The surface this binder covers is a largely hydrophobic patch of helices, bordered by a short strand, an acidic loop and the C-terminal tail. It belongs to a death-on-curing family toxin from a type II toxin-antitoxin system of a Ktedonobacteraceae bacterium. The binder is a nanobody, and both chains are numbered sequentially. All structures and binding effects here are computed, and none is measured.

Target: MLTTQQTNKAKECGNILLRCGREGWQKTLDDVQYLTRVTVIEINRLLGYGGALRDDNLLESALAAPKNAGYYEGADLVTQAATLIERLALNHPFIDGNKRTALIAGSTFLFINSFYVVYKDEMDEAAYGIEIELLVAKKDFRRFMQWFEAHIQPYEGGYVDEEG

Starting nanobody: QVQLQESGGGLVQAGGSLRLSCAKSGRTSRLPLMGWFRQAPGKEREFVAAINWFDGSTNYADSVKGRFTILRDKGMNTAYLQMNSLEPEDTAVYYCAASFLVSYEEEYFLFWGQGTQVTVSS

Predicted starting complex, target first:
Amino acid sequence: MLTTQQTNKAKECGNILLRCGREGWQKTLDDVQYLTRVTVIEINRLLGYGGALRDDNLLESALAAPKNAGYYEGADLVTQAATLIERLALNHPFIDGNKRTALIAGSTFLFINSFYVVYKDEMDEAAYGIEIELLVAKKDFRRFMQWFEAHIQPYEGGYVDEEG
Amino acid sequence: QVQLQESGGGLVQAGGSLRLSCAKSGRTSRLPLMGWFRQAPGKEREFVAAINWFDGSTNYADSVKGRFTILRDKGMNTAYLQMNSLEPEDTAVYYCAASFLVSYEEEYFLFWGQGTQVTVSS
């Protein structure tokens, strides 16, 4: 297993952790990369909703939730991603597009941590939106987690943030 | 951030072939999915093809299966759409798009090129 240093291979440990189970997952928690408020606002803007916040504190609260889950509760990466999605969709920090922004933000969060979301077929693709609706309406986090875990994969080489 | 630039569009006779290119510039982050959509005049934009950047797996709209091939060149950070056996019904503006997740719904694609015109004459 390579070191967890931030380099071109910084996320290779995540690939090994998936094959090694939850014990390896705990080591990855120390290196979790988090989205910034600027990034989440840009996602909302890129989706066509304008990036306008209804309440900045609601956004900051949503961004803090996955970090707190990891730090205080030992939540693994997938749980943190699901927490981010739930809190963005529930807190409603944007004027518009909160559910869609939450979905993409969660996917982006996984991507910068060397994982990506993959649907098996068109039925799975439609299910993602439905699962978010159910998460918000029924707060069935366990159901959402089960679906979410089945639809992510690591990628070779891991994430490398190259500024242009 | 990430910018996509299509090229290779033009006029071609029915039955002919054309290759579109989509170069990614700006930040060089690798994205899990790159693909192509098209929009004919007066119609909704529709999915054409996409490729998983990491494992190379592909997905095609039924209307283009067997005629179009999507390819990637990781070294050139470019995706290609090889279009063979073109029909007048393939006439459209073709858009390159990319996403942080492997999903073929238009709404999940965050980054879009400006489009390139493909015209297939009878």
């Amino acid at each position: 297993m390579l070191t967890t240093q931030q380099t071109n291979k910084a996320k290779e440990c995540g690939n090994i952790l998936l094959r090694c189970g939850r014990e390896g997952w705990q080591k990855t928690l120390d290196d979790v990369q988090y989205l910034t408020r600027v990034t989440v606002i840009e996602i909302n803007r890129l989706l066509g909703y304008g990036g306008a916040l209804r309440d900045d504190n609601l956004l900051e609260s949503a961004l803090a939730a996955p970090k707190n889950a990891g730090y205080y509760e030992g939540a693994d990466l997938v749980t943190q991603a699901a927490t981010l999605i739930e809190r963005l969709a529930l807190n409603h920090p944007f004027i518009d597009g909160n559910k869609r922004t939450a979905l993409i933000a969660g996917s982006t969060f996984l991507f910068i941590n060397s994982f990506y979301v993959v649907y098996k077929d068109e039925m799975d693709e439609a299910a993602y939106g439905i699962e978010i609706e159910l998460l918000v309406a029924k707060k069935d986090f366990r159901r959402f987690m089960q679906w979410f875990e089945a639809h992510i994969q690591p990628y070779e080489g891991g994430y490398v943030d190259e500024e242009g | 951030q990430v910018q996509l630039q299509e090229s290779g569009g033009g006029l071609v006779q029915a039955g002919g072939s054309l290759r579109l290119s989509c170069a990614k510039s700006g930040r060089t982050s690798r994205l899990p999915l790159m693909g192509w959509f098209r929009q004919a005049p007066g119609k909704e934009r529709e999915f054409v093809a996409a490729i998983n950047w990491f494992d190379g797996s592909t997905n095609y709209a039924d209307s283009v299966k067997g005629r179009f091939t999507i390819l990637r060149d990781k070294g050139m950070n470019t995706a290609y759409l090889q279009m063979n056996s073109l029909e007048p019904e393939d006439t459209a503006v073709y858009y390159c798009a990319a996403s942080f997740l492997v999903s073929y719904e238009e709404e999940y694609f965050l980054f879009w090129g400006q489009g390139t015109q493909v015209t297939v004459s009878s």

Each candidate is built from, and compared with, the parent, meaning the best design so far.

Q: In the binder's CDR3, S103 hydrogen-bonds to target E125, E107 forms a salt bridge with target R100, and F111 rests on target L46. What do S103A, E107D and F111P do together?

A: Computed binding goes down sharply, and no reliable pose emerges. Losing a hydroxyl, shortening the acid or stiffening the backbone with proline could each be responsible.

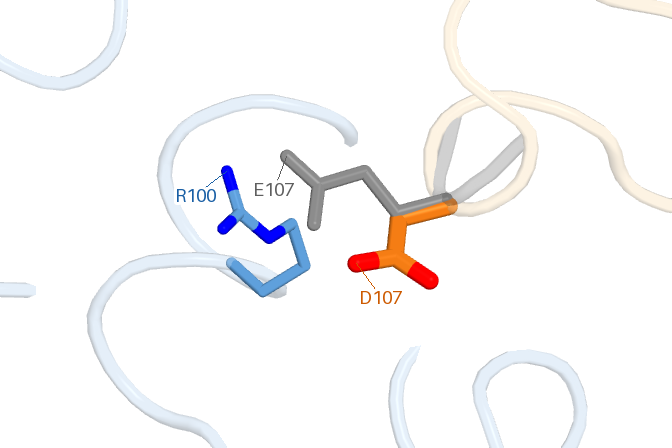
E107D by target R100, overlaid on the parent's pose, with the old side chain gray, the new one orange and the target blue. In every panel, a dashed line is a polar contact in that particular model; only those that persist from model to model count as bonds in the text.

Q: Binder F54, in CDR2, sits against the target's aromatic cluster of F111, Y116 and Y155, while the binder's own F111 touches L46. How do F54Y and F111V fare?

A: The predicted effect is strongly negative, with the binder's placement uncertain. The added hydroxyl may suit the cluster poorly, or valine may fall short of L46.

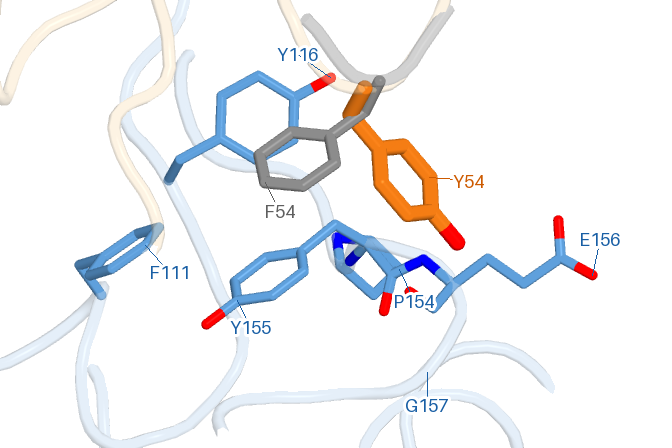
F54Y on the parent's pose, near target F111, Y116 and Y155.

Q: In CDR3, E105 hydrogen-bonds through its backbone to target E125, putting two acids close together, and Y108 contacts target L103, I104 and E125. What about E105R with Y108F?

A: Predicted affinity rises, and this becomes the parent. R105 lies against E125, although it also nears the positive R100. F108 keeps L103 and I104, and binder L31 gains contact with target F111. Relieving the acid pairing and dropping a hydroxyl beside greasy residues are both plausible reasons.

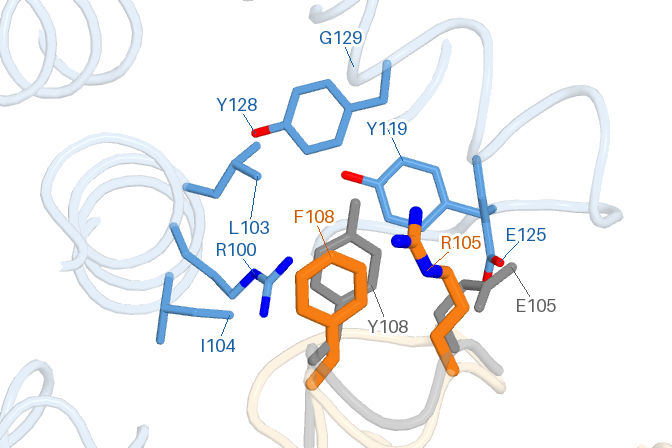
Y108F and E105R among target R100, L103, I104 and E125.

Q: Binder D55, in CDR2, grazes target Y116, and E107 pairs with R100. V102, in CDR3, nestles against Y116 and V118, making backbone hydrogen bonds to V117 and Y119. What happens with D55T, V102Y and E107D?

A: The trio is predicted to be very harmful and yields no dependable pose. A bulky tyrosine could disrupt the backbone pairing, though the other substitutions may contribute.

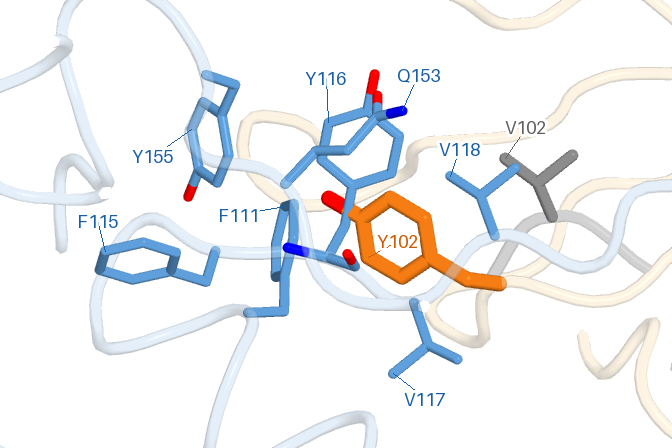
V102Y on the parent's pose, beside target Y116, V117 and V118.

Q: With V102 lying along that same target strand, what does V102I do alone?

A: Computed binding goes down. Isoleucine keeps the local contacts, but in CDR1, R30 loses its hydrogen bond to the backbone of target E156 and L31 loses target F111. The extra carbon may nudge the binder out of position.

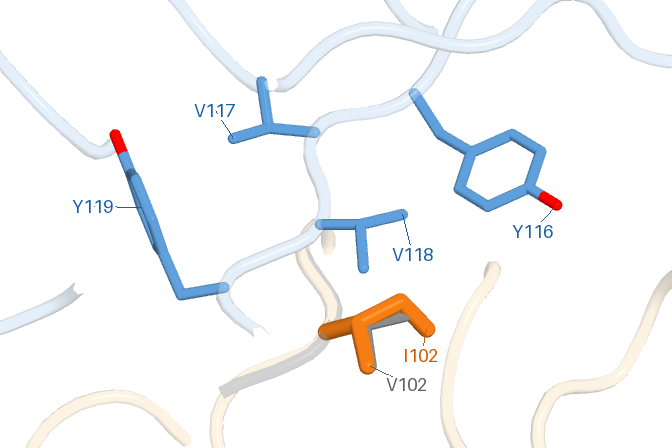
V102I with target Y116 through Y119.

Q: Binder T28, in CDR1, touches target F111. In CDR3, F108 covers target L103 and I104, and L110 covers L46, L47 and I104. How do T28V, F108Y and L110D perform?

A: Predicted affinity falls steeply, and the complex cannot be modelled with confidence. An aspartate among hydrophobic side chains is a likely culprit, though it is not tested alone.

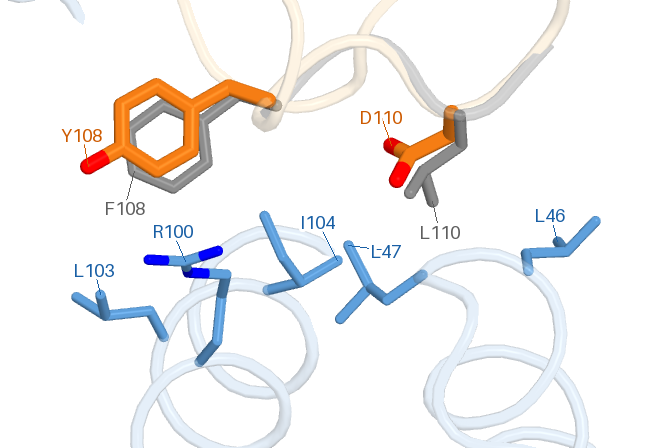
F108Y and L110D on the parent's pose, near target L46, L47, L103 and I104.

Q: S29, in the binder's CDR1, has no stable contact with the target. What comes of S29A?

A: It is predicted to be helpful and is carried forward. A29 only brushes target Y159 and V160, but its neighbours make new backbone hydrogen bonds, T28 to D161 and R30 to Y159, whose ring R30 also contacts. The R27 salt bridge to D161 and the L31 contact with F111 disappear. Alanine seems to let the loop settle along the target's tail.

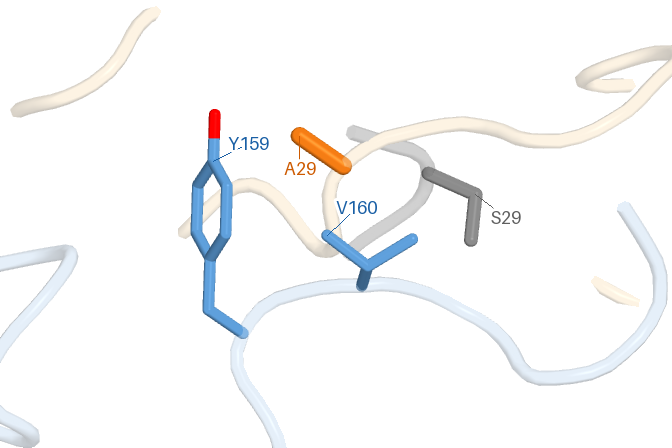
S29A beside target Y159 and V160.

Q: Binder P32, in CDR1, leans on target F111 and Y116. What is the effect of P32L?

A: The predicted effect is severely negative, leaving no trustworthy pose. Proline probably both shapes the loop and fits compactly against these rings.

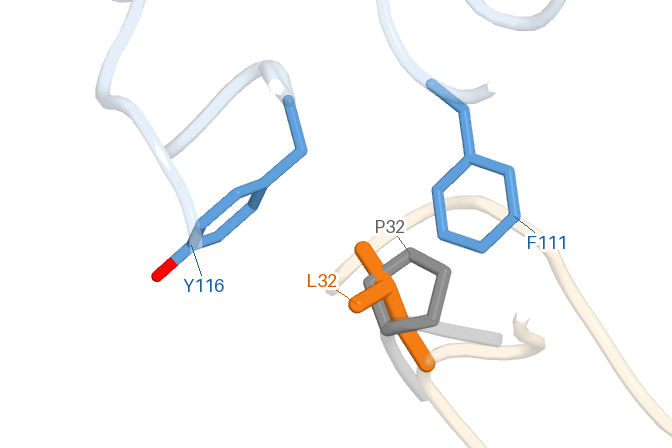
P32L with target F111 and Y116.

Q: Binder R30 hydrogen-bonds to the target backbone at E156, G158 and Y159 and lies against Y159 and D161, while V102 pairs with the strand. What about R30H with V102A?

A: Computed binding drops a long way, and the pose is unresolved. Histidine may lack the reach for the tail's backbone, and alanine would cover less of Y116 and V118.

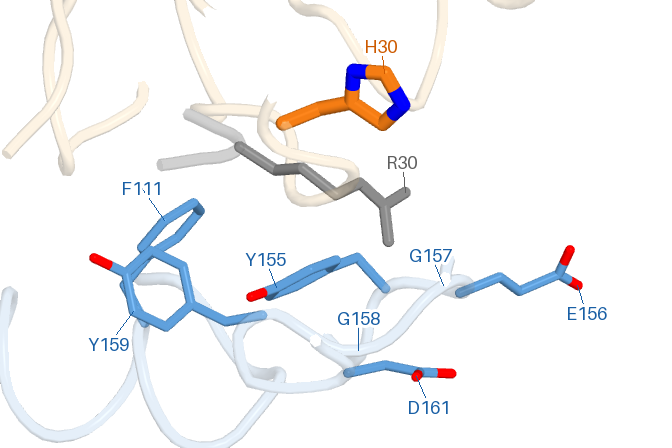
R30H near target E156, G158, Y159 and D161.

Q: L101, in CDR3, contacts target V117 and Y119. How does L101I fare?

A: Predicted affinity rises, giving a new parent. I101 keeps Y119 and trades V117 for I104, while binder R105 moves from E125 to D124. A side chain branched close to the backbone may fit better between helix and strand.

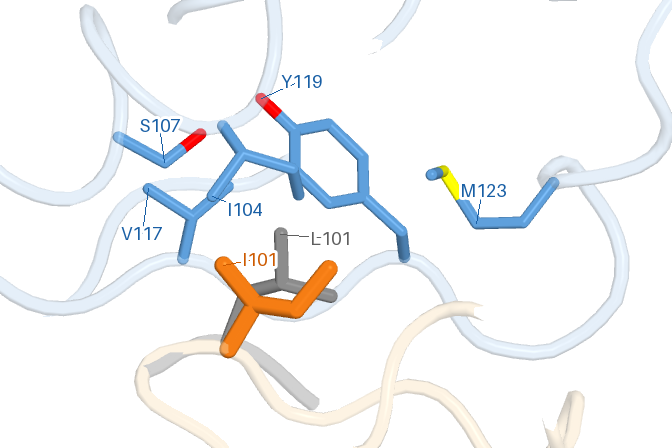
L101I among target I104, V117 and Y119.

Q: Binder L31 now only skims target F111. What does L31I do?

A: It is predicted to be very harmful. I31 skims F111 too, and binder R30 and L110 even gain contacts with Y155 and I104, respectively. The contacts do not explain the loss.

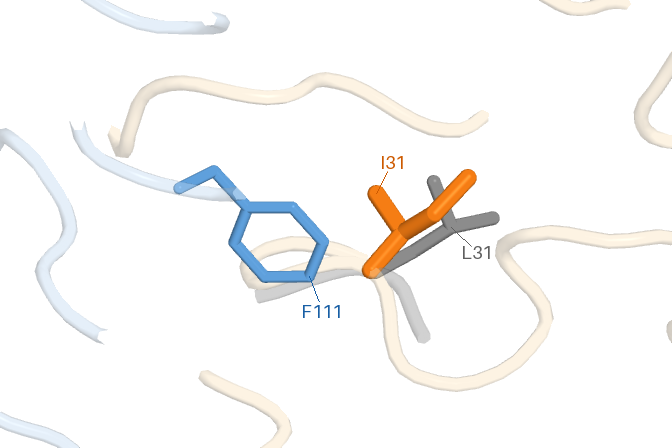
L31I beside target F111.

Q: Binder L31 is at the edge of target F111, F100 in CDR3 sits on T108 and F111, and S103 lightly touches Y119 and M123. What follows from L31H, F100Y and S103N?

A: Computed binding goes down by a wide margin. H31 and Y100 keep their predecessors' contacts, N103 meets Y119 and E125, and binder I101 reaches V117. However, R105 loses target D124 and F108 loses Y128. CDR3 may be reseated less favourably, but no single substitution can be blamed.

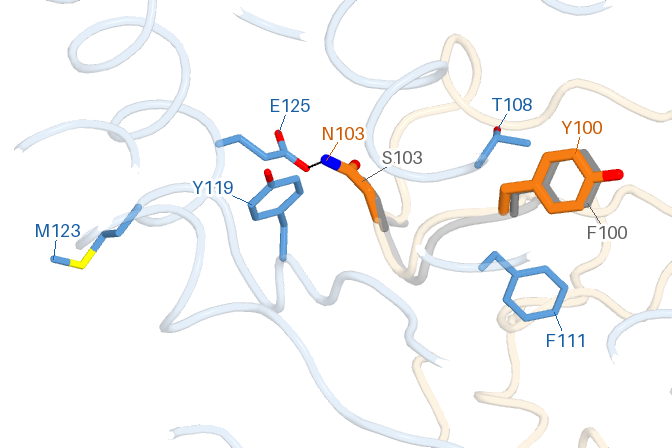
F100Y and S103N with target T108, F111, Y119 and E125.

Q: N52, in CDR2, hydrogen-bonds to target Y116. What about N52L?

A: Predicted affinity falls sharply. Leucine cannot make that bond and merely grazes target K120, while binder R30 loses its bonds to E156 and G158. The asparagine probably helps position the neighbouring loop as well.

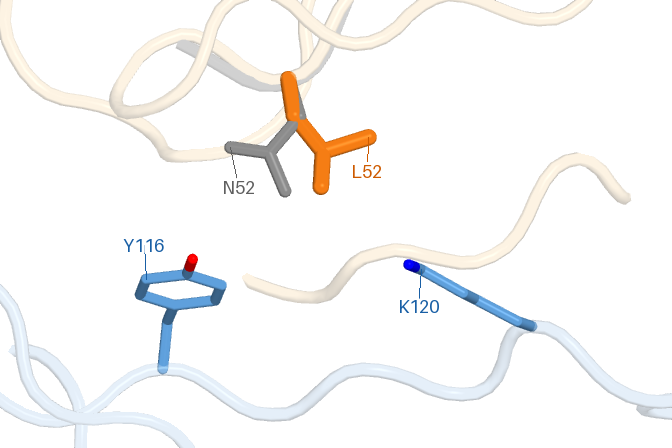
N52L with target Y116 and K120.

Q: Binder L110 lies on target L46 and L47. What happens with L110K?

A: The predicted effect is large and negative. Lysine hardly reaches L46 and the binder shifts, breaking the contacts of R30 with G158, P32 with Y116 and V102 with V117. As with aspartate earlier, a charge appears ill suited to this greasy spot.

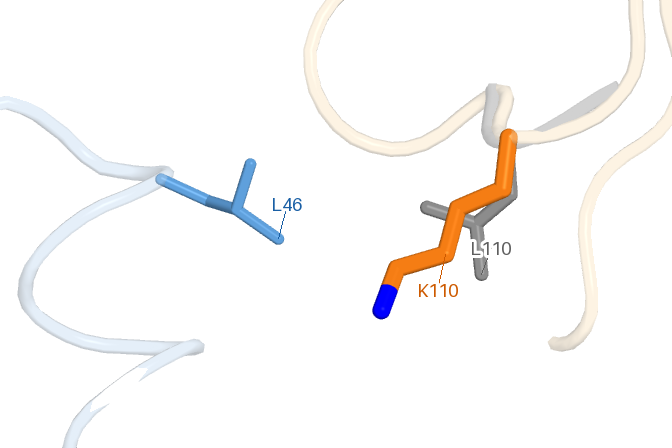
L110K near target L46, with the old binder overlaid on the new pose.

Q: Binder L31 borders target F111, and F54 contacts F111, Y116 and Y155. How do L31F and F54V perform?

A: The pair is predicted to be harmful. F31 remains peripheral, and V54 keeps both tyrosines but loses F111. Binder T28 gains a hydrogen bond to E162, while R30 loses its bond to E156. Valine may be too small to span the cluster, although position 31 could also be responsible.

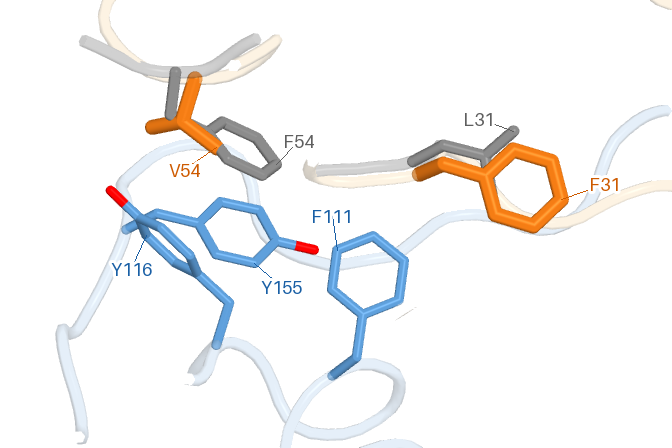
F54V and L31F with target F111, Y116 and Y155.

Q: Binder V102 still rests on Y116 and V118, its backbone bonded to V117 and Y119. What does V102M do?

A: Computed binding goes down heavily, with no credible pose. Every candidate replacing this valine has lost ground, suggesting that both its size and its strand-favouring shape matter.

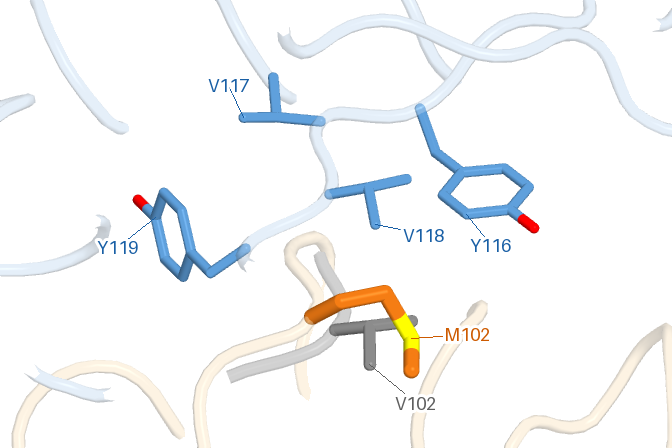
V102M along target Y116 through Y119.

Q: Binder R30 holds target E156, G158 and Y159, I101 contacts I104 and Y119, and F109 in CDR3 has no consistent partner. What about R30K, I101V and F109L?

A: The predicted effect is positive, and all three are kept. K30 retains only the bond to E156, V101 keeps both contacts, L109 brushes target L46, and binder L110 gains I104. Smaller side chains may let CDR3 sit closer to the helices, but the credit cannot be divided.

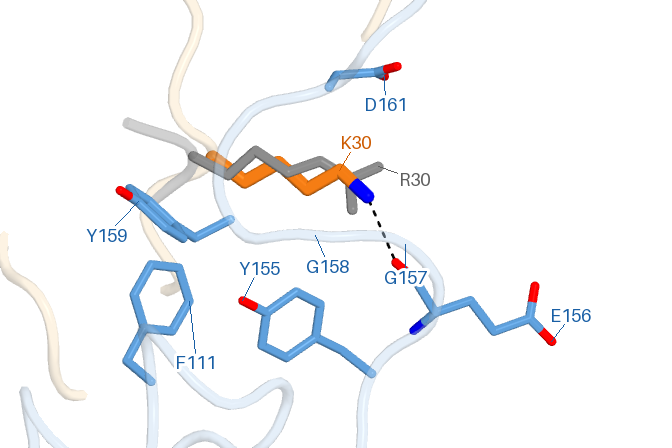
R30K near target E156, G158 and Y159.

That candidate is the best overall. It carries S29A, R30K, L101V, E105R, Y108F and F109L, has a confidently modelled interface, and is predicted to bind far better than the start.

Final nanobody: QVQLQESGGGLVQAGGSLRLSCAKSGRTAKLPLMGWFRQAPGKEREFVAAINWFDGSTNYADSVKGRFTILRDKGMNTAYLQMNSLEPEDTAVYYCAASFVVSYREEFLLFWGQGTQVTVSS

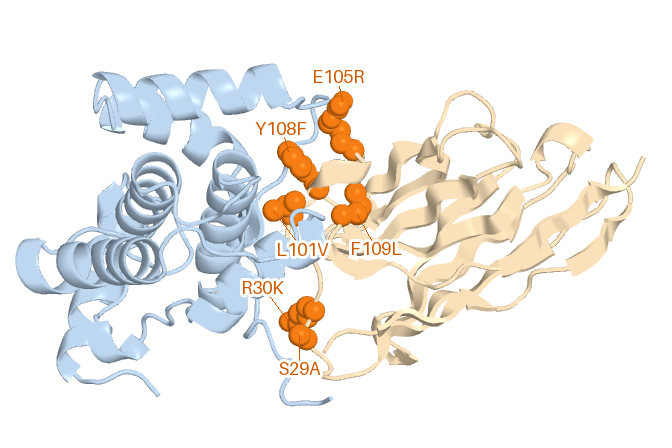
The final complex, with the target pale blue, the binder pale orange and the changed side chains as orange spheres.

For this target, the predictions favour a hydrophobic CDR3 against the helices and strand. Valine at binder position 102 pairs with the strand, and isoleucine or valine at 101 sits between target I104 and Y119. Binder F108 covers I104 and its neighbours, while L110 and F111 cover the patch around L46. The target's aromatic cluster is best served by binder P32, F54 and F100, with N52 hydrogen-bonding to Y116.

At the edges, the predictions favour alanine at binder position 29 and a long, basic side chain at 30 for the tail. The best design also has arginine at 105 by the acidic loop and keeps E107 beside target R100, though neither is tested alone. Avoid a charge at 110, leucine at 32 or 52, and resizing V102. L31 is also best left in place, despite how little of the target it touches.